Mutating a minibinder against a Streptomyces protein

The target is a putative peptidoglycan binding protein from Streptomyces.

Target sequence: MSAVDVRRVSVALSAAALMAGSLLGATAAQAKPGVANIGTGSGNKAGIKCVQRAFNAYAGTRLAVDGVYGKNTKDAVVNFQRFWHLPVDGTVGPNTGGTIEFMVARNNGGKDVWRTNGCWAVVPTKK

Starting binder sequence: MPNKMTKEELKRFAETFRLWLAKQPKKPKTKEELKEAIRKKFKQFFNLSEKEIENFVKYLEKQ

Backbone model:
């Protein structure tokens, strides 16, 4: 039995954002798993607020926590991505979201605050 | 409870730290200077414990 091969297939489903029609999918926000990337035009207010609060708490920003993915929020994500050598695309995908979850946990003694405060369910994260 | 970084965390921190350190005008010469450089780089985002810093230093020395 090869449970490892099943995991590789499952990952492919969550990475479906390679289609050319990105404008058509701009509002495809979803909860776990396969939560859509968060970026310009995202309607995922809860996920955006999660990012804004985490950056204000631990990344030295002063973002409005309004659930709107505006220029200030995008710029903060870009700076975060540069710091961590993530793809600098201004979009919160599983790598960036997982790194935010990591930042939050490390600043809370390793406690999984991202899950207990509800952010894990609405922000793309690594598993 | 554990005060140790995972291997994935060590890799992330190490790549970030090396790129940053390469741009610093002065490189650490002692273990204590290296620890202070680690604190300086990551302080904006993290409160790393002394055990985590020691764990990270050992990881860097192996690389």
């Amino acid at each position: 039995m090869s449970a490892v091969d099943v995991r590789r297939v499952s990952v492919a489903l969550s990475a479906a954002a390679l289609m050319a029609g990105s404008l058509l999918g701009a509002t495809a926000a979803q909860a776990k798993p396969g939560v859509a990337n968060i970026g310009t035009g995202s309607g995922n207010k809860a996920g955006i607020k999660c990012v804004q609060r985490a950056f204000n708490a631990y990344a030295g920003t002063r973002l409005a926590v309004d659930g709107v993915y505006g220029k200030n929020t995008k710029d903060a994500v870009v700076n975060f991505q540069r710091f961590w050598h993530l793809p600098v695309d201004g979009t919160v995908g599983p790598n960036t979201g997982g790194t935010i979850e990591f930042m939050v946990a490390r600043n809370n003694g390793g406690k999984d605050v991202w899950r207990t405060n509800g952010c894990w369910a609405v922000v793309p994260t690594k598993k | 409870m554990p005060n140790k970084m995972t291997k994935e965390e060590l890799k992330r921190f190490a790549e970030t730290f090396r790129l940053w350190l390469a741009k610093q005008p002065k490189k650490p010469k002692t273990k204590e200077e290296l620890k202070e450089a680690i604190r300086k780089k990551f302080k904006q985002f993290f409160n790393l414990s002394e055990k985590e810093i020691e764990n990270f230093v050992k990881y860097l020395e192996k690389q």

Every structure and every shift in binding described here comes from computation, not experiment.

What happens when the starting binder, our first reference, takes the mutations E9D/N47G? Result: the design underperforms in silico. In the reference, E9 on helix 1 lies against target F102 and forms a salt bridge with target R106, while loop residue N47 has no stable partner. The shorter aspartate may reach the arginine less well, but the mutant cannot be placed reliably, and either mutation could be responsible.

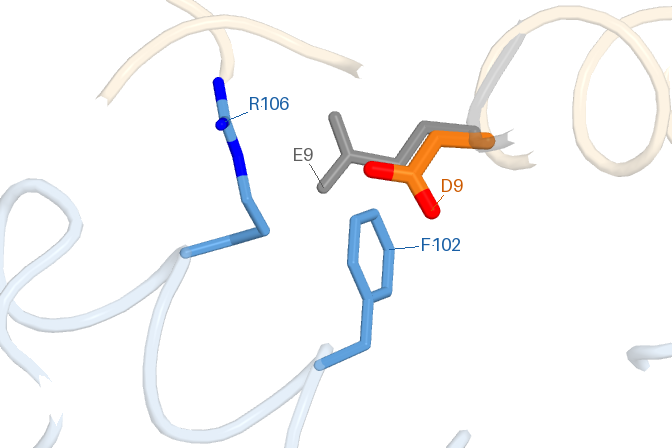
E9D overlaid on the reference pose near target F102 and R106, with the old side chain gray, the new one orange and target residues blue. Dashes in these pictures mark polar contacts in a single prediction; the description keeps to bonds found in a majority of the models.

How does R12L, on helix 1, fare? Result: it scores about level with the reference and is not kept. Arginine touches target W84 and hydrogen-bonds to target T99, but sits near the positive target K126. Leucine gives up both the bond and the repulsion, resting against target W84 and F102. Gains and losses may roughly cancel.

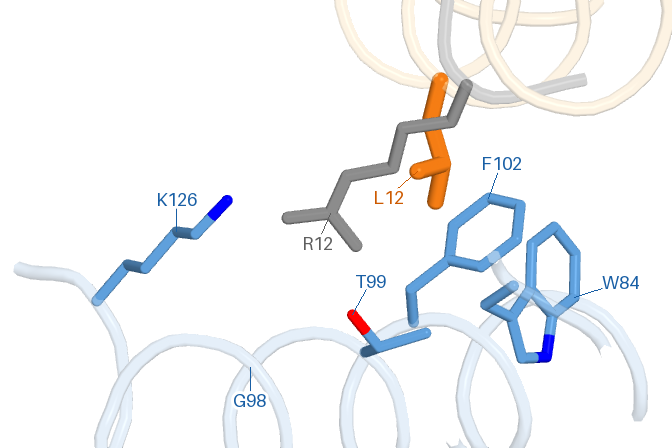
R12L among target W84, G98, T99, F102 and K126.

What if K23E reverses a charge further along helix 1? Result: the mutation is expected to enhance affinity, and this design becomes the reference. Lysine has no lasting contact, whereas glutamate hydrogen-bonds to target H85. The pose shifts, and binder T16 trades simple packing for hydrogen bonds to target H85 and the backbone of target F83. A carboxylate can accept a hydrogen bond from histidine, which plausibly helps organize this patch.

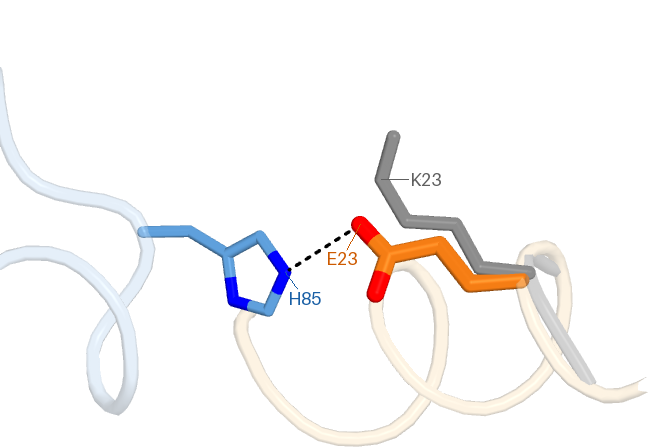
K23E beside target H85, with the old binder overlaid on the new pose.

And R18I/F45L, with one mutation on helix 1 and one on helix 2? Result: the design scores far above the reference and replaces it. The pose moves again. L45 keeps the phenylalanine's contacts with target A59, F83, M103 and N107, but meets target W84 in place of F80. Position 18 has no persistent contact before or after. Leucine may fit this hydrophobic patch better than a rigid ring, though the credit cannot be divided between the mutations.

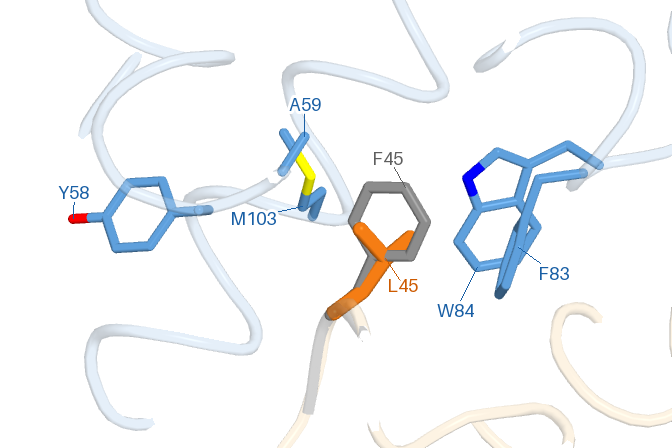
F45L among target Y58, A59, F83, W84 and M103, with the old binder overlaid on the new pose.

What does K31E do on helix 2? Result: it greatly underperforms in silico. Neither lysine nor glutamate holds a contact with the target here, and elsewhere binder R12 gains one with target W84. The contacts do not explain the drop.

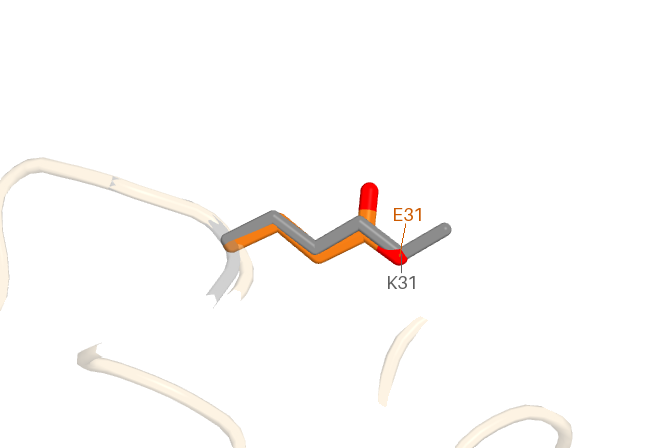
K31E, with the old binder overlaid on the new pose and no target residue near enough to draw.

What about K31E/N55Q, which adds a mutation on helix 3? Result: this design scores below the reference. E31 now rests against target V4, a nonpolar partner that offers a carboxylate little, while position 55 stays uninvolved. Binder R12 approaches the like charge of target K126, and binder Q44 bonds to the backbone of target A59. These mixed changes point to no single cause.

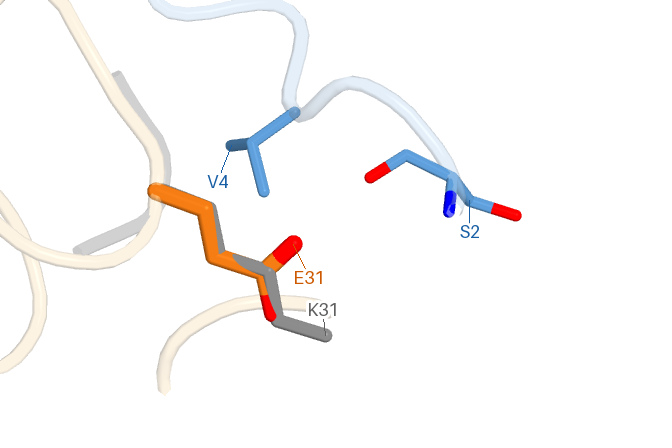
K31E near target S2 and V4.

How do two new glutamates, K11E/N47E, affect the binder? Result: the design outperforms the reference in silico, and both mutations are carried forward. Position 11 on helix 1 engages nothing in either form. In the loop, E47 gains a backbone hydrogen bond to target R106, and elsewhere binder E8 settles against target F102. Extra negative charge may suit the neighborhood of that arginine, but a backbone bond needs no particular side chain, and neither mutation is isolated.

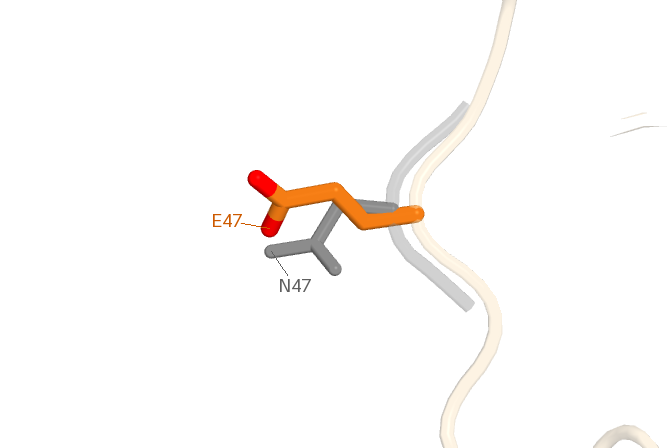
N47E, with no target residue within drawing range.

What comes of two new aromatic rings, T30F/K41F? Result: the pair is expected to reduce affinity sharply. In the reference, loop residue T30 only grazes target V6, while K41 on helix 2 lies along target F83 and hydrogen-bonds to its backbone. A phenylalanine side chain cannot donate such a bond, which may matter, but the mutant yields no trustworthy pose to check.

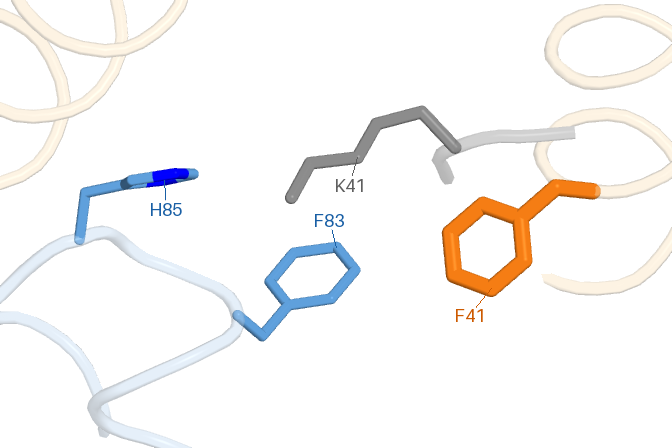
K41F overlaid on the reference pose, near target F83 and H85.

Where does E8K/E47D land? Result: far below the reference in predicted binding. On helix 1, K8 only brushes target F102, where E8 was packed, and D47 loses the backbone bond to target R106. Binder T16 also loses its hydrogen bonds. Added positive charge, a shorter loop side chain or both may unsettle the wider interface.

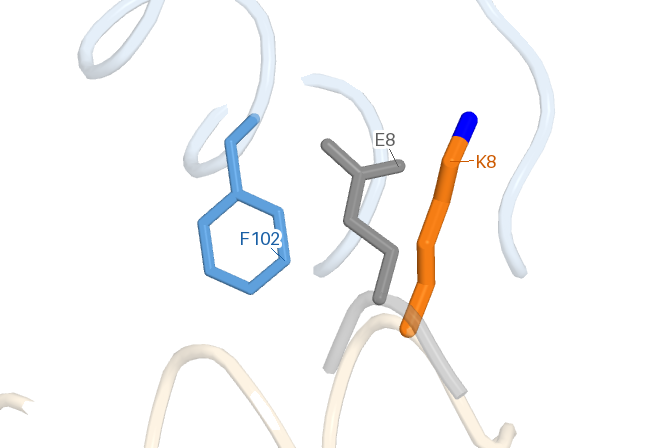
E8K beside target F102.

How does K31E behave in a reference that now carries E11 and E47? Result: it underperforms in silico. Here K31 lightly touches target D5 and V6, whereas E31 lies against target V4, and binder E23 loses its packing with target H85. Repulsion from target D5 is conceivable, but the earlier loss came without any such contact, so the cause remains uncertain.

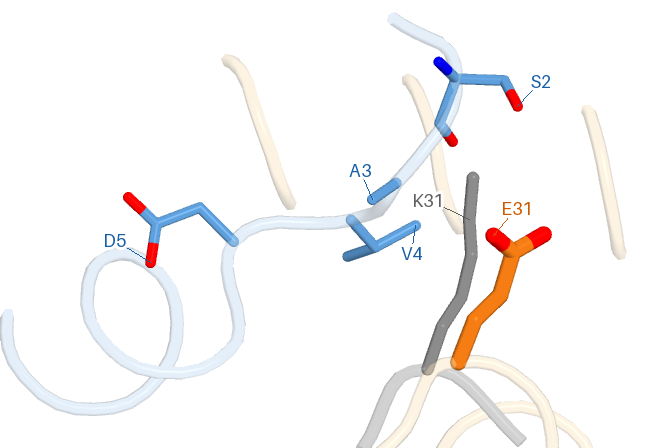
K31E alongside target S2, A3, V4 and D5.

What if E9Q removes a charge while keeping the side chain's size? Result: a large reduction in affinity is expected. Glutamine still lies against target F102 and R106, but the salt bridge is gone, as are the hydrogen bonds from binder T16 and E23. The charge appears to help hold helix 1 in register. The earlier design containing E9D is consistent with reach mattering too.

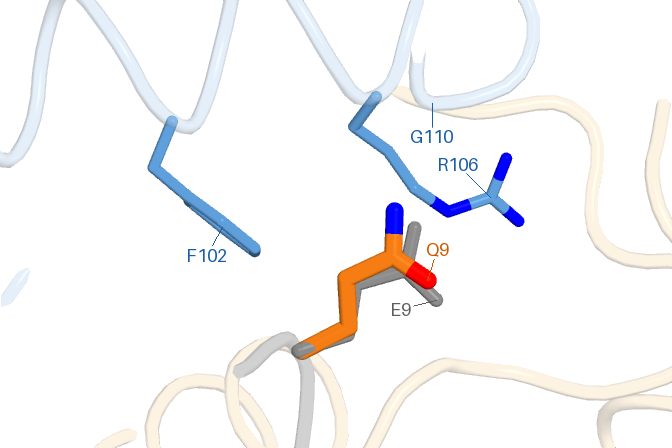
E9Q with target F102, R106 and G110.

What does N55Q do alone? Result: predicted binding is essentially unchanged, and the reference stays. Neither amide engages the target from this helix 3 position, which probably explains the indifference. A new contact between binder E61 and target M1 brings no evident benefit.

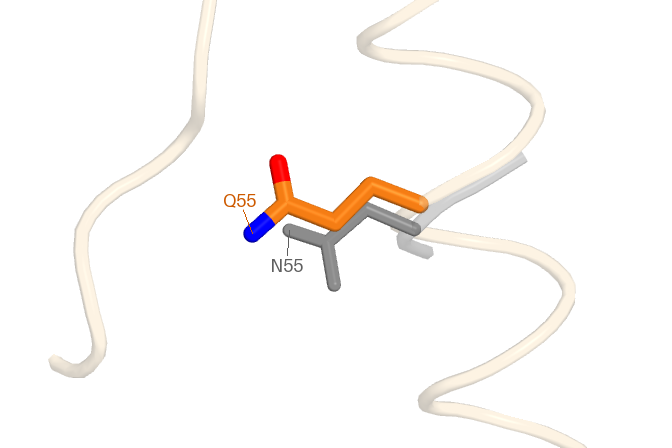
N55Q, with no target residue close enough to show.

How does the interface respond to L19K/L45Y? Result: the design underperforms by a wide margin in silico. On helix 1, K19 touches target H85 as leucine does. Y45 meets target F80 instead of W84, just as the original phenylalanine did. Binder E23 loses its packing with target H85, and binder E47 its bond to target R106. A ring at 45 may seat the binder less well, although the new lysine could also contribute.

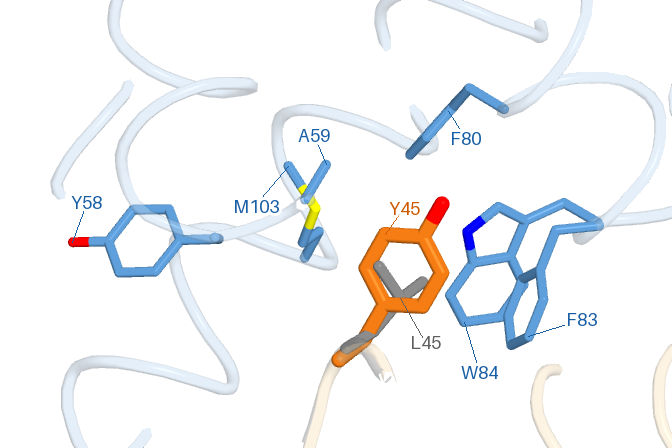
L45Y among target Y58, A59, F80, F83, W84 and M103.

What follows when T16L puts a hydrophobic residue in the middle of helix 1? Result: it scores far below the reference. Threonine rests against target W84 while hydrogen-bonding to target H85 and the backbone of target F83. No dependable pose emerges for leucine, which is bulkier and lacks the hydroxyl. The site seems to call for a small polar side chain.

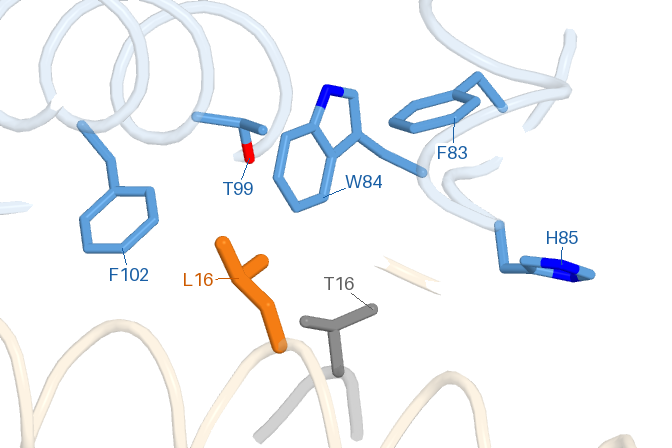
T16L with target F83, W84, H85, T99 and F102.

What if E23K restores the starting residue? Result: the mutation is expected to reduce affinity substantially. Glutamate both lies against target H85 and hydrogen-bonds to it, whereas lysine merely skims it. With the swap now isolated in both directions, a hydrogen-bond acceptor looks like the better partner for this histidine.

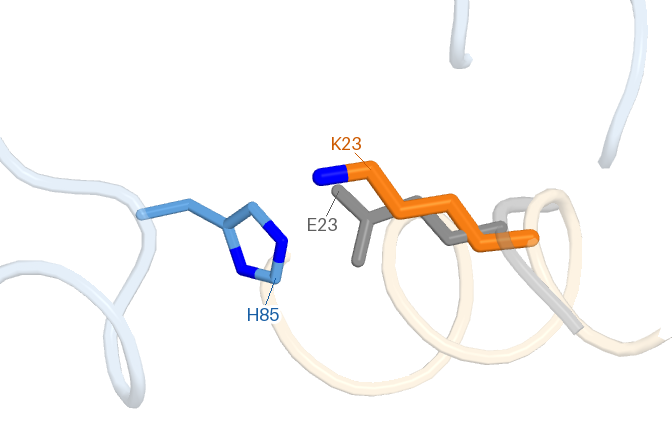
E23K next to target H85.

How do the larger side chains of R12F/F42Y fare? Result: they underperform severely in silico, and the binder's placement becomes uncertain. In the reference, R12 bonds to target T99 and lies against target F102, while F42 on helix 2 contacts target F83. A rigid ring at 12 or an added hydroxyl at 42 might be hard to accommodate, but the effects cannot be separated.

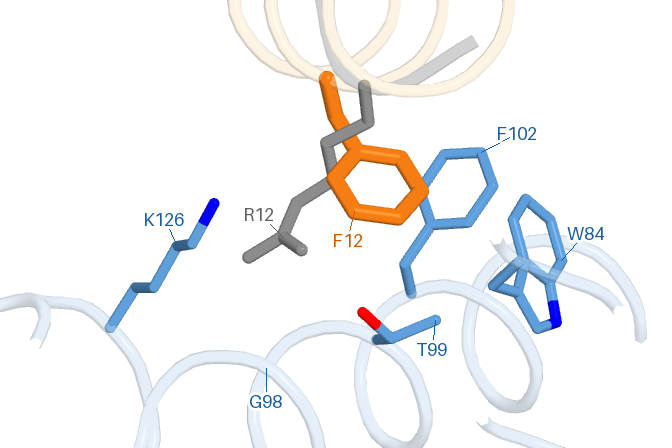
R12F among target W84, G98, T99, F102 and K126.

And two tyrosines, I18Y/L34Y? Result: the design scores far below the reference. In the current reference, I18 nestles against target A12, L13 and A16, contacts it lacked when introduced, and L34 on helix 2 meets target V9. In the mutant the pose shifts, Y18 only grazes target V4, and Y34 has no regular partner. This aliphatic face of the target may prefer compact hydrophobic residues to large rings with polar tips.

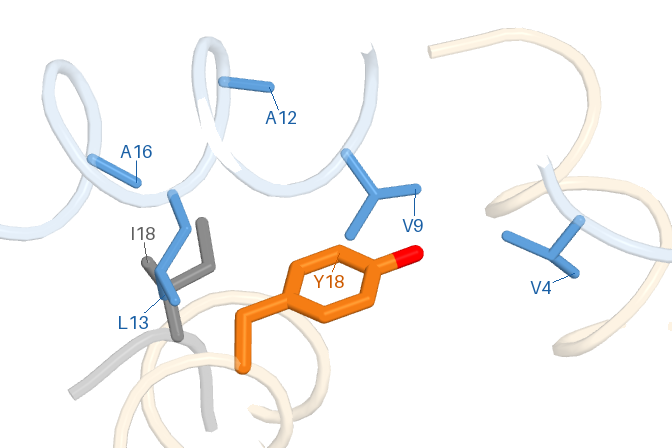
I18Y with target V4, V9, A12, L13 and A16.

What happens when R12V/E52Q removes two opposite charges? Result: affinity is expected to fall steeply. V12 contacts target W84 and F102 but loses the bond to target T99. On helix 3, Q52 makes only a hydrogen bond to target R106 where glutamate made a salt bridge, and binder T16 loses its hydrogen bonds. Since R12L was tolerated, the lost bridge is a reasonable suspect, though that involved a different residue and an earlier reference.

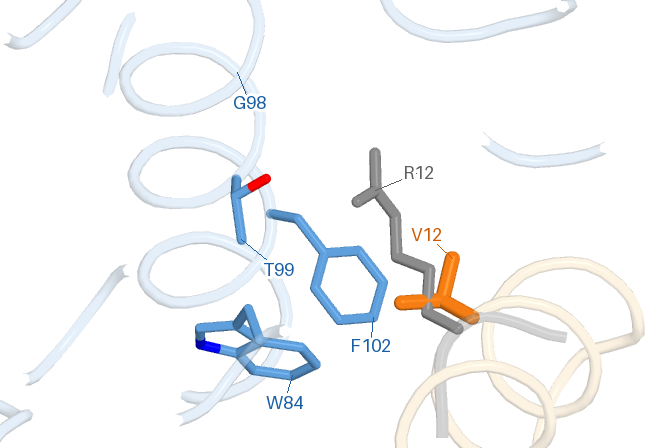
R12V near target W84, G98, T99 and F102.

What about replacing two long basic residues through R12S/K31H? Result: the design greatly underperforms in silico and gives no reliable pose. Serine may be too short to reproduce the arginine's contacts with target T99 and F102. K31 has only glancing contact with target D5 and V6, yet that position has proved sensitive, so either mutation could be at fault.

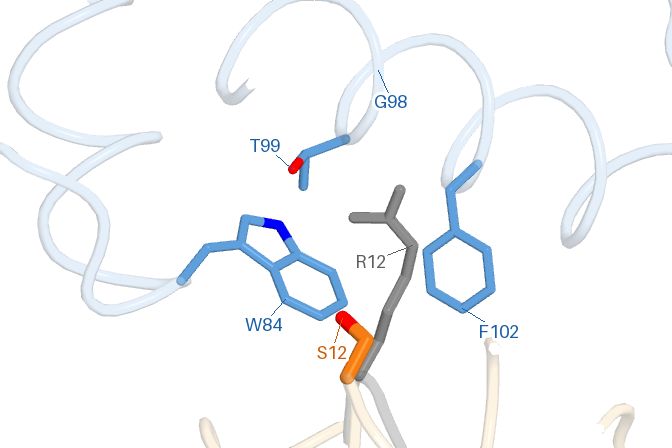
R12S with target W84, G98, T99 and F102.

The best design overall carries K11E/R18I/K23E/F45L/N47E and scores far above the starting binder in silico, with a confidently predicted interface.

Its sequence: MPNKMTKEELERFAETFILWLAEQPKKPKTKEELKEAIRKKFKQLFELSEKEIENFVKYLEKQ

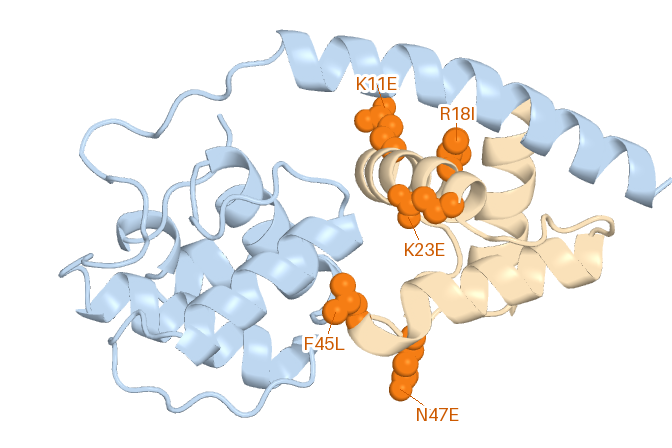
The whole final complex, with the target pale blue, the binder pale orange and the side chains that differ from the start as orange spheres.

What, then, does this target want from a binder? The predictions most clearly favor three polar residues on helix 1, each supported by a single mutation: glutamate at 9 to pair with target R106, a small hydrogen-bonding threonine at 16 for target H85 and the F83 backbone, and glutamate at 23 for target H85. Binder E52 and the backbone of E47 also engage target R106, although their support comes from paired mutations.

With the same caution, the predictions favor aliphatic packing: leucine at 45 against target A59, F83, W84 and M103, and binder I18 and L34 against the target's helical face from V9 to A16. Binder F13, F42 and F46 fill out the modelled hydrophobic interface, with K41 bonding at its edge.

They disfavor neutralizing binder position 9, placing leucine at 16, returning lysine to 23 and, for reasons the contacts leave unclear, placing glutamate at 31. Every design that introduces phenylalanine or tyrosine also scores far lower, so an aromatic target surface is not by itself a reason to add more rings.